The target was a predicted ester cyclase from Bacillales, or possibly one domain of it: MTVLNEKQVYELWVKAWNEDVSVLDEITAFDCTLHRSGSDEEKGAEGLKKMIRDGCSYFDNVEMTIEVGLIVDSPYVSASWQFKGAYKGGIPDTKAEMGKEISFCGMDIFLVKDGKITDYWVSTDDMHFMKQLN

The starting design was a 73-residue minibinder: MASVRVLDSSAGSGRYRILLAYKVDGRFVDIEYFSARSEEELERVLRRLAAEFYRRYGDLDSELAVYVFARPP

Structure prediction before any mutation:
């Protein structure tokens, strides 16, 4: 059985956003830490799945792509990514009409051990995101 | 011995997203993020950050990895 390298792990991460979040069960360590503001995120694959589900819940036709990257610096892998989607409402205090196409970017980095994500860090251009919805 | 590594995508120019990863004694201690709106700003910021890194960690076994993502304008 071949242990996945950092690039292959990132490719499956992209698939989790675009196709099937359950892919994360194969590439996420049981104690994986999602490093985000507050640090109250659930450990393991379920924390990452929740982030993806929440991000996708307000949009139709979600497409997550690598904008610039990958940079592989073993055991780390990083990319500048782009999220696109058609807004379907539901975010409080927003003025955007249903169907508005949005696009925003960010950066992430994974620590990969034995073919599995053990740590995930992400920075999102939240101001650009919110401006599109107001 | 302290060192700085810069890794870039070599994809574009004009605007940059930068991720900084700090290691001391082989262990990850911190990550920082920023962006630059021009090559001139990028160079200035990287010089400043490298100087600060060496001042803070120069006497330790440390490394700063700088990941530079060049975006289209």
């Amino acid at each position: 059985m071949t242990v996945l390298n950092e690039k292959q792990v990132y490719e499956l991460w992209v698939k989790a956003w675009n196709e099937d979040v359950s892919v994360l069960d194969e590439i996420t360590a049981f104690d994986c830490t999602l490093h985000r503001s507050g640090s109250d995120e659930e450990k393991g694959a379920e924390g990452l799945k929740k982030m993806i589900r929440d991000g996708c819940s307000y949009f139709d036709n979600v497409e997550m792509t690598i904008e610039v990257g990958l940079i592989v610096d073993s055991p780390y892998v990083s990319a500048s990514w782009q999220f696109k989607g058609a807004y379907k409402g539901g975010i409080p205090d927003t003025k955007a009409e249903m169907g508005k196409e949005i696009s925003f970017c960010g950066m992430d980095i994974f620590l990969v051990k034995d073919g599995k994500i053990t740590d995930y860090w992400v920075s999102t251009d939240d101001m650009h995101f919110m401006k599109q919805l107001n | 011995m302290a060192s700085v590594r810069v890794l870039d995508s070599s994809a574009g120019s004009g605007r940059y997203r930068i991720l900084l990863a700090y290691k001391v004694d082989g262990r990850f201690v911190d990550i920082e993020y920023f962006s630059a709106r021009s090559e001139e700003e990028l160079e200035r910021v990287l010089r400043r950050l490298a100087a600060e890194f060496y001042r803070r960690y120069g006497d330790l076994d440390s490394e700063l990895a700088v990941y530079v993502f060049a975006r289209p304008p």

The site lay mostly on the target's β-strands, where hydrophobic Val68, Ile71, Met107, Ile109 and Trp121 sat among serines and the acidic Glu67 and Asp73. The binder faced it with four strands, presenting nonpolar and aromatic side chains, while its Arg5 and Arg71 formed salt bridges with target Asp73 and Glu67, respectively. All structures and effects on binding described here were computed, not measured.

Each mutant was made from, and compared with, the best design so far, called the baseline.

## Y33L and A65K

With Y33L and A65K together, predicted binding suffered badly. Binder Tyr33, on the third strand, had rested against target Met107 and Ser123, while binder Ala65, on the fourth, had no consistent partner. The mutant could not be placed reliably on the target, so its contacts offered no explanation, and neither replacement could be singled out.

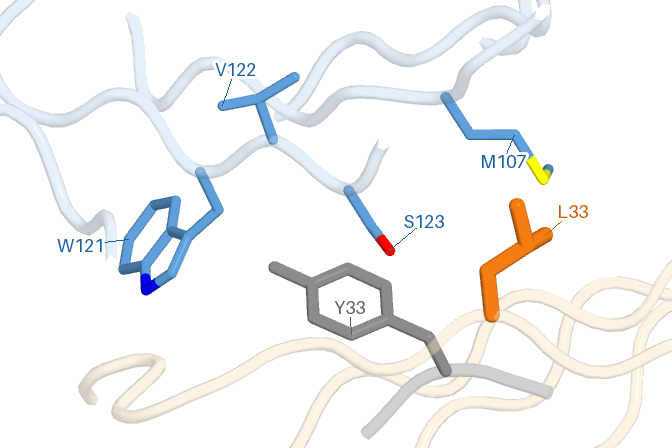
Y33L is shown with the old side chain in gray, the new one in orange, and target Met107, Trp121, Val122 and Ser123 in blue. Here and below, any dashes link polar atoms that lie close in one sampled model; the description keeps to bonds found in a majority of the models.

## F28Y and F69Y

The bottom line on F28Y with F69Y was much poorer predicted binding. Binder Phe28 had touched target Trp121, and binder Phe69 had covered target Val68, Ile71, Ser78, Ala79, Ser80 and Met107. Each replacement added a hydroxyl, which can be costly to bury, but no trustworthy model of the complex emerged to test that idea.

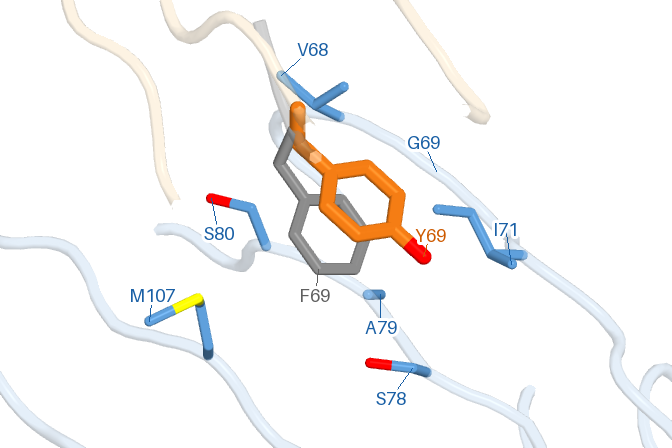
F69Y is overlaid on the earlier design's pose, near target Val68, Ile71, Ser78 and Met107.

## R71K

The R71K change was neutral for predicted binding. On the binder's fourth strand, lysine kept both the packing and the salt bridge that arginine had made with target Glu67, suggesting that either positive side chain could serve. Binder Arg17 lost touch with target Cys105, and the starting design remained the baseline.

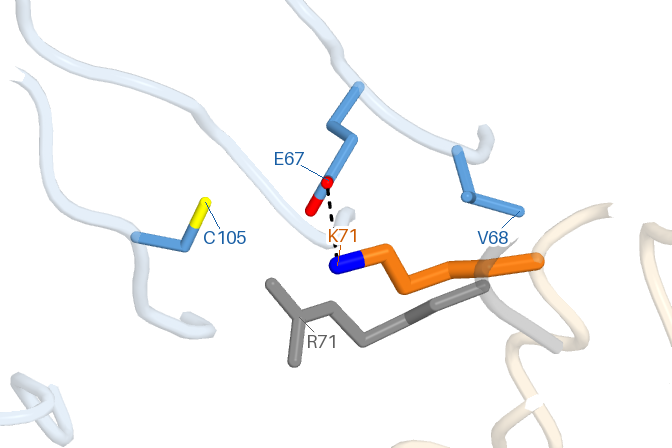
R71K is shown with target Glu67, Val68 and Cys105.

## S9A

The change was S9A, and the binder's modelled hold on the target became much tighter. On the binder's first strand, Ser9 had only grazed target Val68, Gly69 and Ile71, whereas alanine settled against that isoleucine. Removing a hydroxyl probably suited this nonpolar patch. Binder Ala11 also gained contact with target Val68, and binder Tyr33 with target Val122. S9A was carried forward.

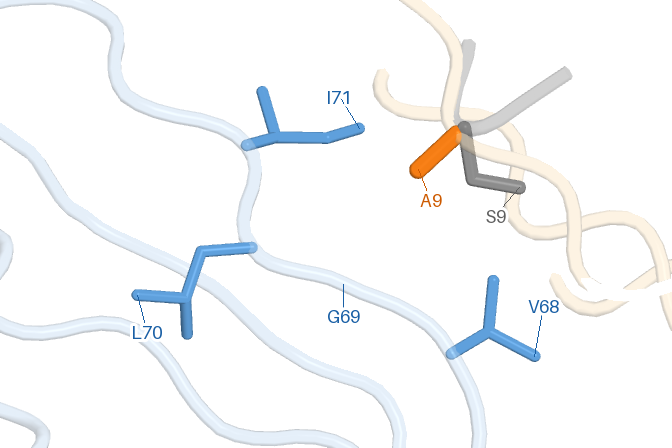
S9A is shown beside target Val68, Gly69, Leu70 and Ile71.

## D8M and I18W

According to the prediction, the mutant carrying D8M and I18W bound worse than the baseline. Before and after, binder position 8 on the first strand only brushed target Ile71, and position 18 on the second only brushed target Met107. These contacts did not explain the loss.

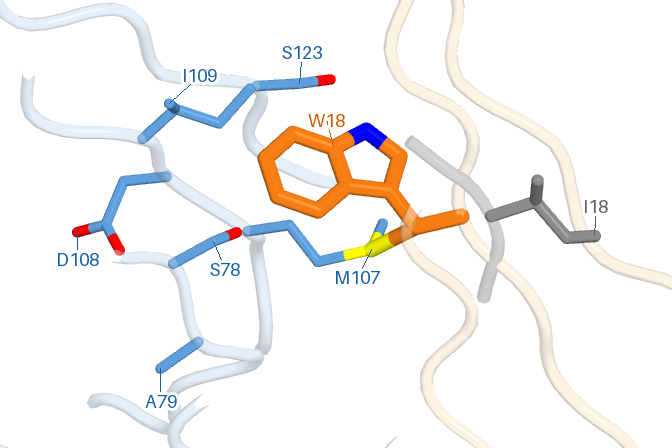
I18W is shown with target residues including Met107, Asp108 and Ile109.

## D8K

As for D8K, predicted binding was unaffected. Lysine, like aspartate, made only glancing contact with target Ile71. Since even a charge reversal made no clear difference, this binder side chain probably contributed little to the interface. The baseline kept Asp8.

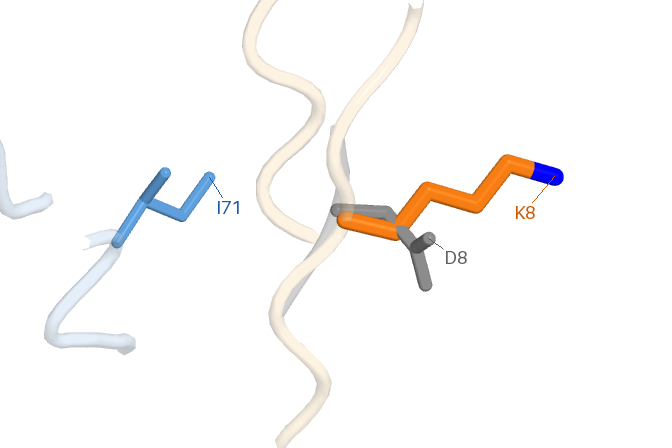
D8K is shown near target Ile71.

## R71F

The verdict on R71F was no real change in computed binding. Phenylalanine gave up the salt bridge to target Glu67 but still lay against that residue and also reached target Val68, which binder Ala11 no longer touched. Either the new packing offset the losses or the salt bridge had been worth little. The binder kept Arg71.

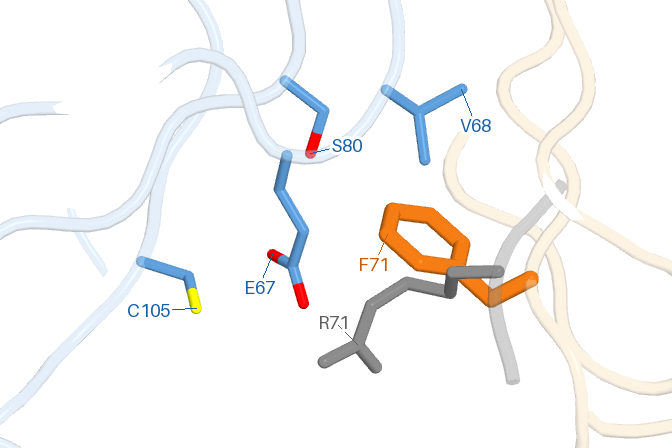
R71F is shown with target Glu67, Val68, Ser80 and Cys105.

## A11G and L19Y

The combined A11G and L19Y change hurt predicted binding severely. The binder's loop residue Ala11 had touched target Val68, and its second-strand Leu19 had nestled against target Met107 and Ile109. The mutant had no dependable placement. Tyrosine may have crowded the hydrophobic contact, or glycine may have loosened the loop.

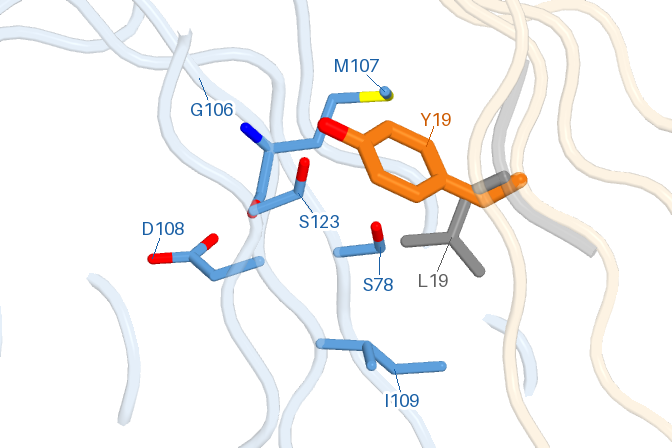
L19Y is overlaid on the earlier design's pose, near target Met107, Asp108 and Ile109.

## I18E and F69Y

The changes were I18E and F69Y, and the predicted hold was far looser. Binder position 18 still only skimmed target Met107. Binder Tyr69 kept all of phenylalanine's partners and added hydrogen bonds to the backbone of target Ser78 and Ala79 and to the Ser78 side chain, while binder Ala11 lost target Val68.

New hydrogen bonds need not repay the cost of taking a polar group out of water. Both mutants containing F69Y fared badly, which cast suspicion on the hydroxyl, although each carried a second replacement.

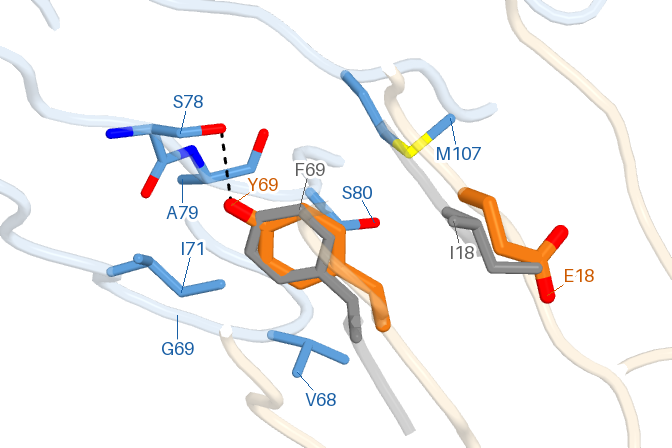
F69Y and I18E are shown with target residues including Ser78, Ala79 and Met107.

## Y33G and L49A

The mutant with Y33G and L49A was predicted to bind better than the baseline. Binder Tyr33 had lain against target Met107, Val122 and Ser123, and glycine left only faint contact there. Nearby binder Ile31, however, gained target Val122 and Ser123. Position 49, in the binder's helix, had no steady target contact in either form.

Removing the ring may have let the third strand settle differently, though L49A could also have acted through the fold. Both joined S9A in the baseline.

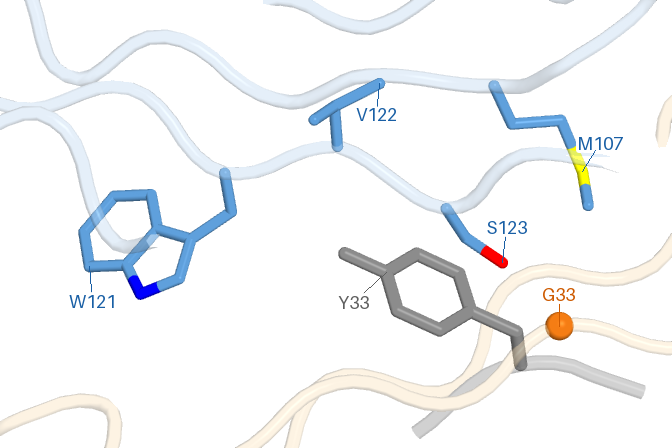
Y33G is shown with target Met107, Trp121, Val122 and Ser123.

## Y67G

In the case of Y67G, computed binding suffered greatly. Binder Tyr67, on the fourth strand, had spanned target Ile71, Asp73, Ser78 and Ile109 and hydrogen-bonded to the aspartate. Glycine could supply neither the ring nor the hydroxyl, a likely reason why no convincing bound arrangement was found.

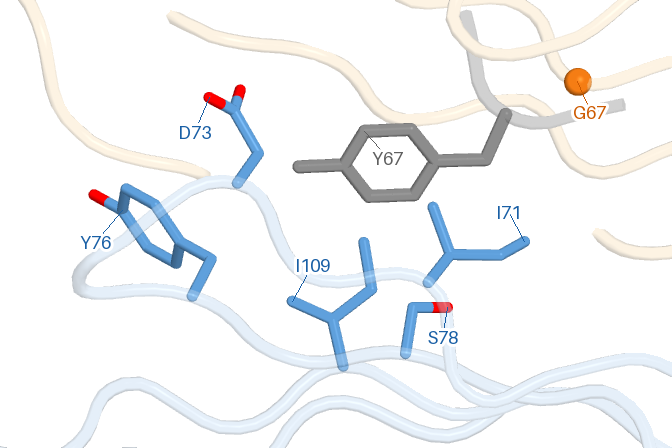
Y67G is shown with target Ile71, Asp73, Tyr76, Ser78 and Ile109.

## L19A and Y67F

The upshot of L19A with Y67F was much poorer predicted binding. Binder Ala19 still reached target Met107 but fell short of Ile109. Binder Phe67 kept target Ile71, Ser78 and Ile109 but lost both packing and hydrogen bonding with Asp73. Either loss, or both, could have been responsible.

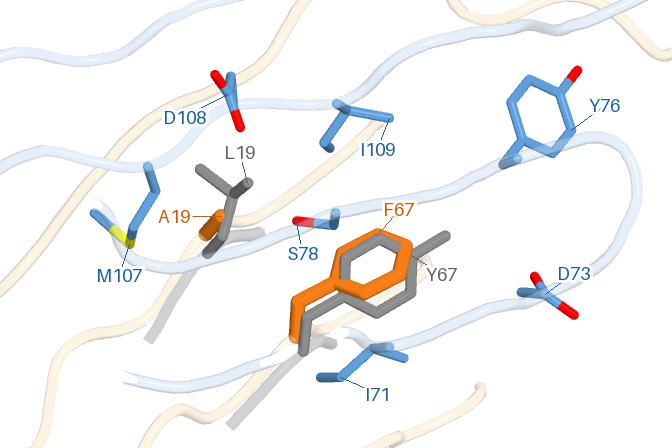
Y67F and L19A are shown with target residues including Asp73, Met107 and Ile109.

## D8F

The D8F change was neutral for modelled binding and was not kept. The ring made no more than the marginal contact that aspartate had made with target Ile71. Hydrophobic bulk apparently offered nothing where it found so little target surface to cover.

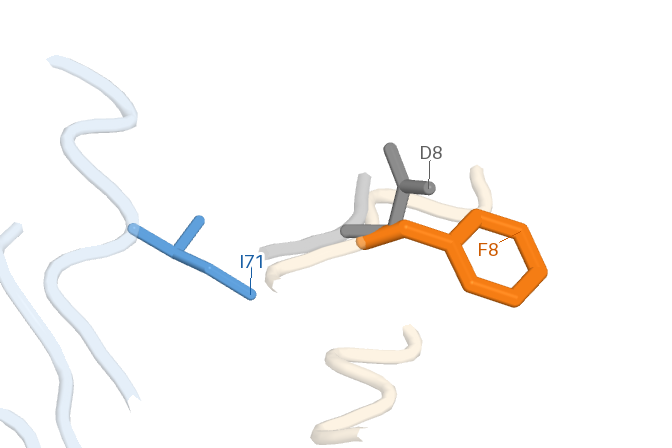
D8F is shown near target Ile71.

## L7V

With the change L7V, the predicted hold was neither tighter nor looser. Binder Leu7, on the first strand, had contacted target Ile71 and Asp73, and the shorter valine retained only the isoleucine. That nonpolar contact was plausibly the more useful one. Leucine stayed in the baseline.

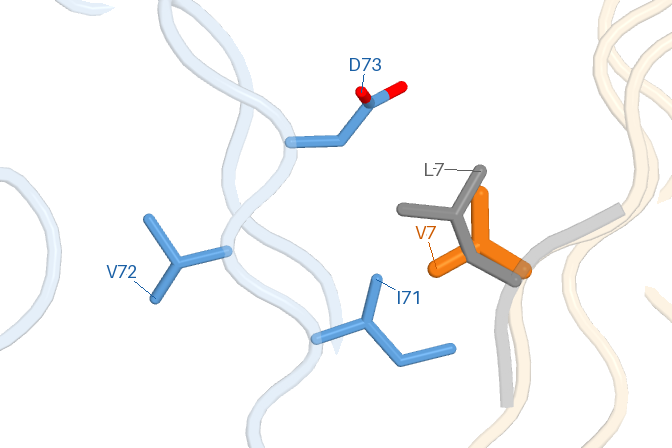
L7V is shown with target Ile71, Val72 and Asp73.

## F28R

According to the prediction, the F28R mutant bound about as well as the baseline, which stayed unchanged. On the binder's third strand, arginine lay against target Tyr76 and Trp121, as phenylalanine had. Its long chain and flat, charged tip can both sit against aromatic rings, which may explain the tolerance.

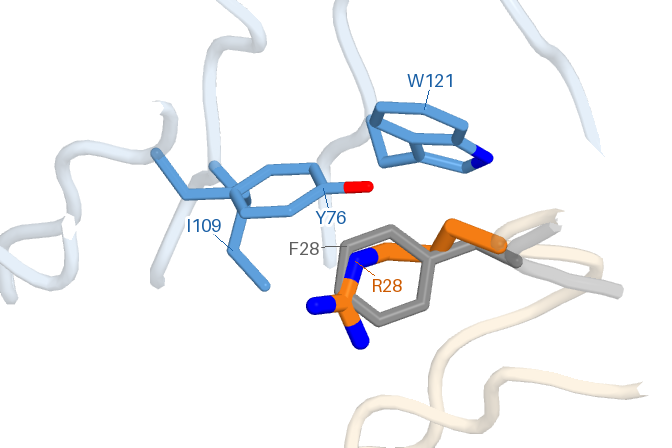
F28R is shown with target Tyr76, Ile109 and Trp121.

## I31V

On the matter of I31V, predicted binding was unaffected. The smaller third-strand side chain kept target Trp121 but let go of Val122 and Ser123, while binder Leu19 gained target Asp108. This suggested that the extra contacts of binder Ile31 were not the whole reason for the earlier gain from Y33G and L49A. Isoleucine was retained.

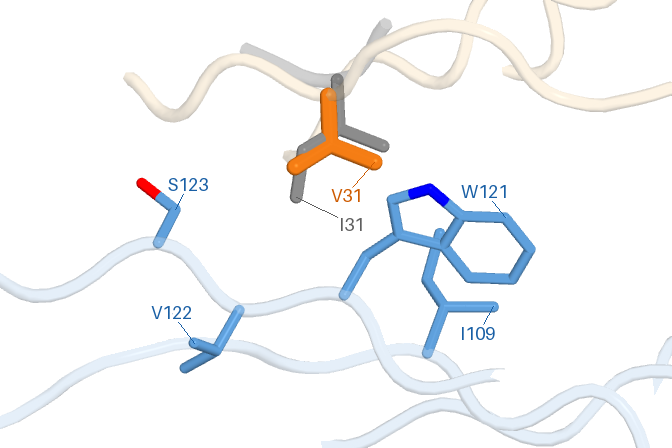
I31V is shown with target Ile109, Trp121, Val122 and Ser123.

## F69L

The bottom line on F69L was far poorer computed binding. The ring of binder Phe69 had stretched across target Val68, Ile71, Ser78, Ala79, Ser80 and Met107, and with leucine the binder's placement became uncertain. Hydrophobicity alone seemed insufficient, probably because this patch called for a broad, flat side chain.

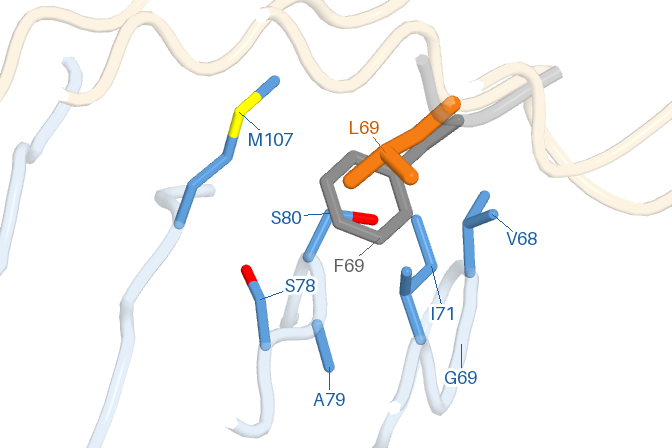
F69L is shown with target residues including Val68, Ile71, Ser80 and Met107.

## F28I

The F28I change helped predicted binding. Isoleucine preserved phenylalanine's contacts with target Tyr76 and Trp121 and added target Ile109, which neither phenylalanine nor arginine had engaged. Its branched shape probably fitted better among these residues. Elsewhere, binder Lys23 gained a salt bridge to target Asp73, and binder Ile31 lost target Ser123. F28I entered the baseline.

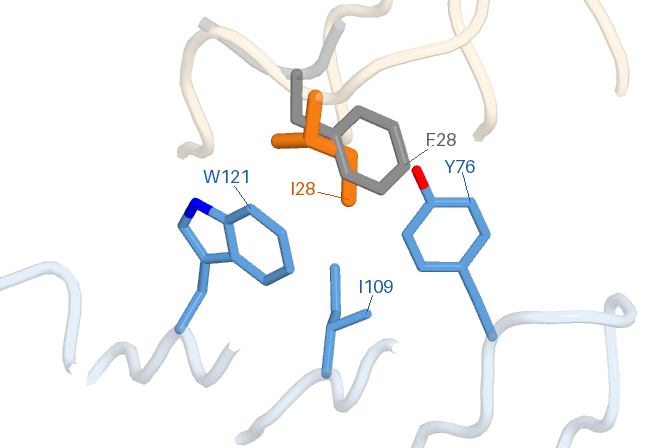
F28I is shown with target Tyr76, Ile109 and Trp121.

## D8K on the updated baseline

The change was D8K again, and the modelled hold was neither tighter nor looser. Both aspartate and lysine scarcely reached target Ile71, so the intervening replacements had apparently given this position no new role. The binder kept Asp8.

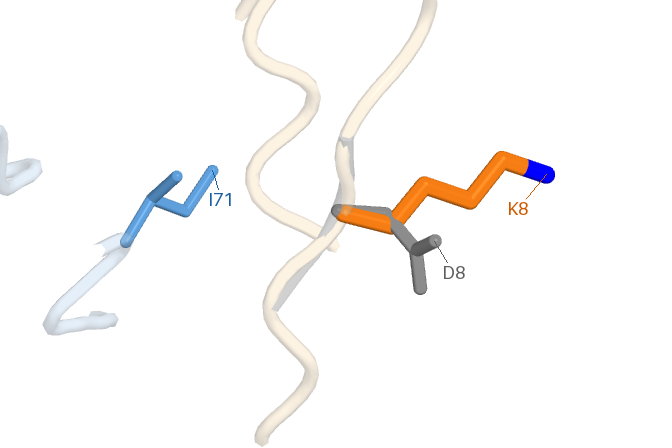
D8K is shown beside target Ile71.

## What the target wanted from a binder

The best design carried S9A, F28I, Y33G and L49A, had a confidently modelled interface, and was predicted to bind far better than the start: MASVRVLDASAGSGRYRILLAYKVDGRIVDIEGFSARSEEELERVLRRAAAEFYRRYGDLDSELAVYVFARPP

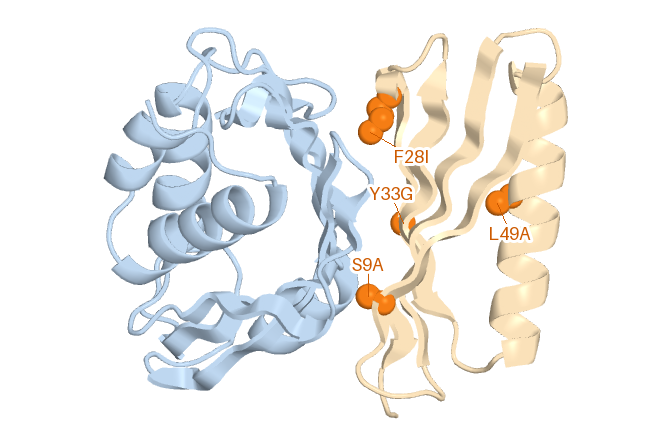
The whole final complex is shown with the target in pale blue, the binder in pale orange, and the side chains that differ from the start as orange spheres.

The predictions favored two aromatic anchors on the binder's fourth strand: Phe69 over the target patch from Val68 to Met107, and Tyr67 against target Ile71 and Ile109, with a hydrogen bond to Asp73. Around them, they favored aliphatic binder side chains: a small Ala9 against target Ile71, a branched Ile28 among target Tyr76, Ile109 and Trp121, and probably a medium-sized Leu19 on target Met107 and Ile109. Binder Gly33 and Ala49 were favored as a pair.

Binder Arg5 and Lys23 paired with target Asp73, and binder Arg17 and Arg71 with target Glu67, although position 71 also accepted lysine or phenylalanine. Binder positions 7 and 31 tolerated valine, and position 8 took lysine or phenylalanine without predicted gain.

The clearest things to avoid were stripping the side chain from binder Tyr67 and trading the ring of Phe69 for leucine. The predictions also cautioned against a hydroxyl at binder position 69 and a much larger or smaller residue at 19, though that evidence came only from double mutants.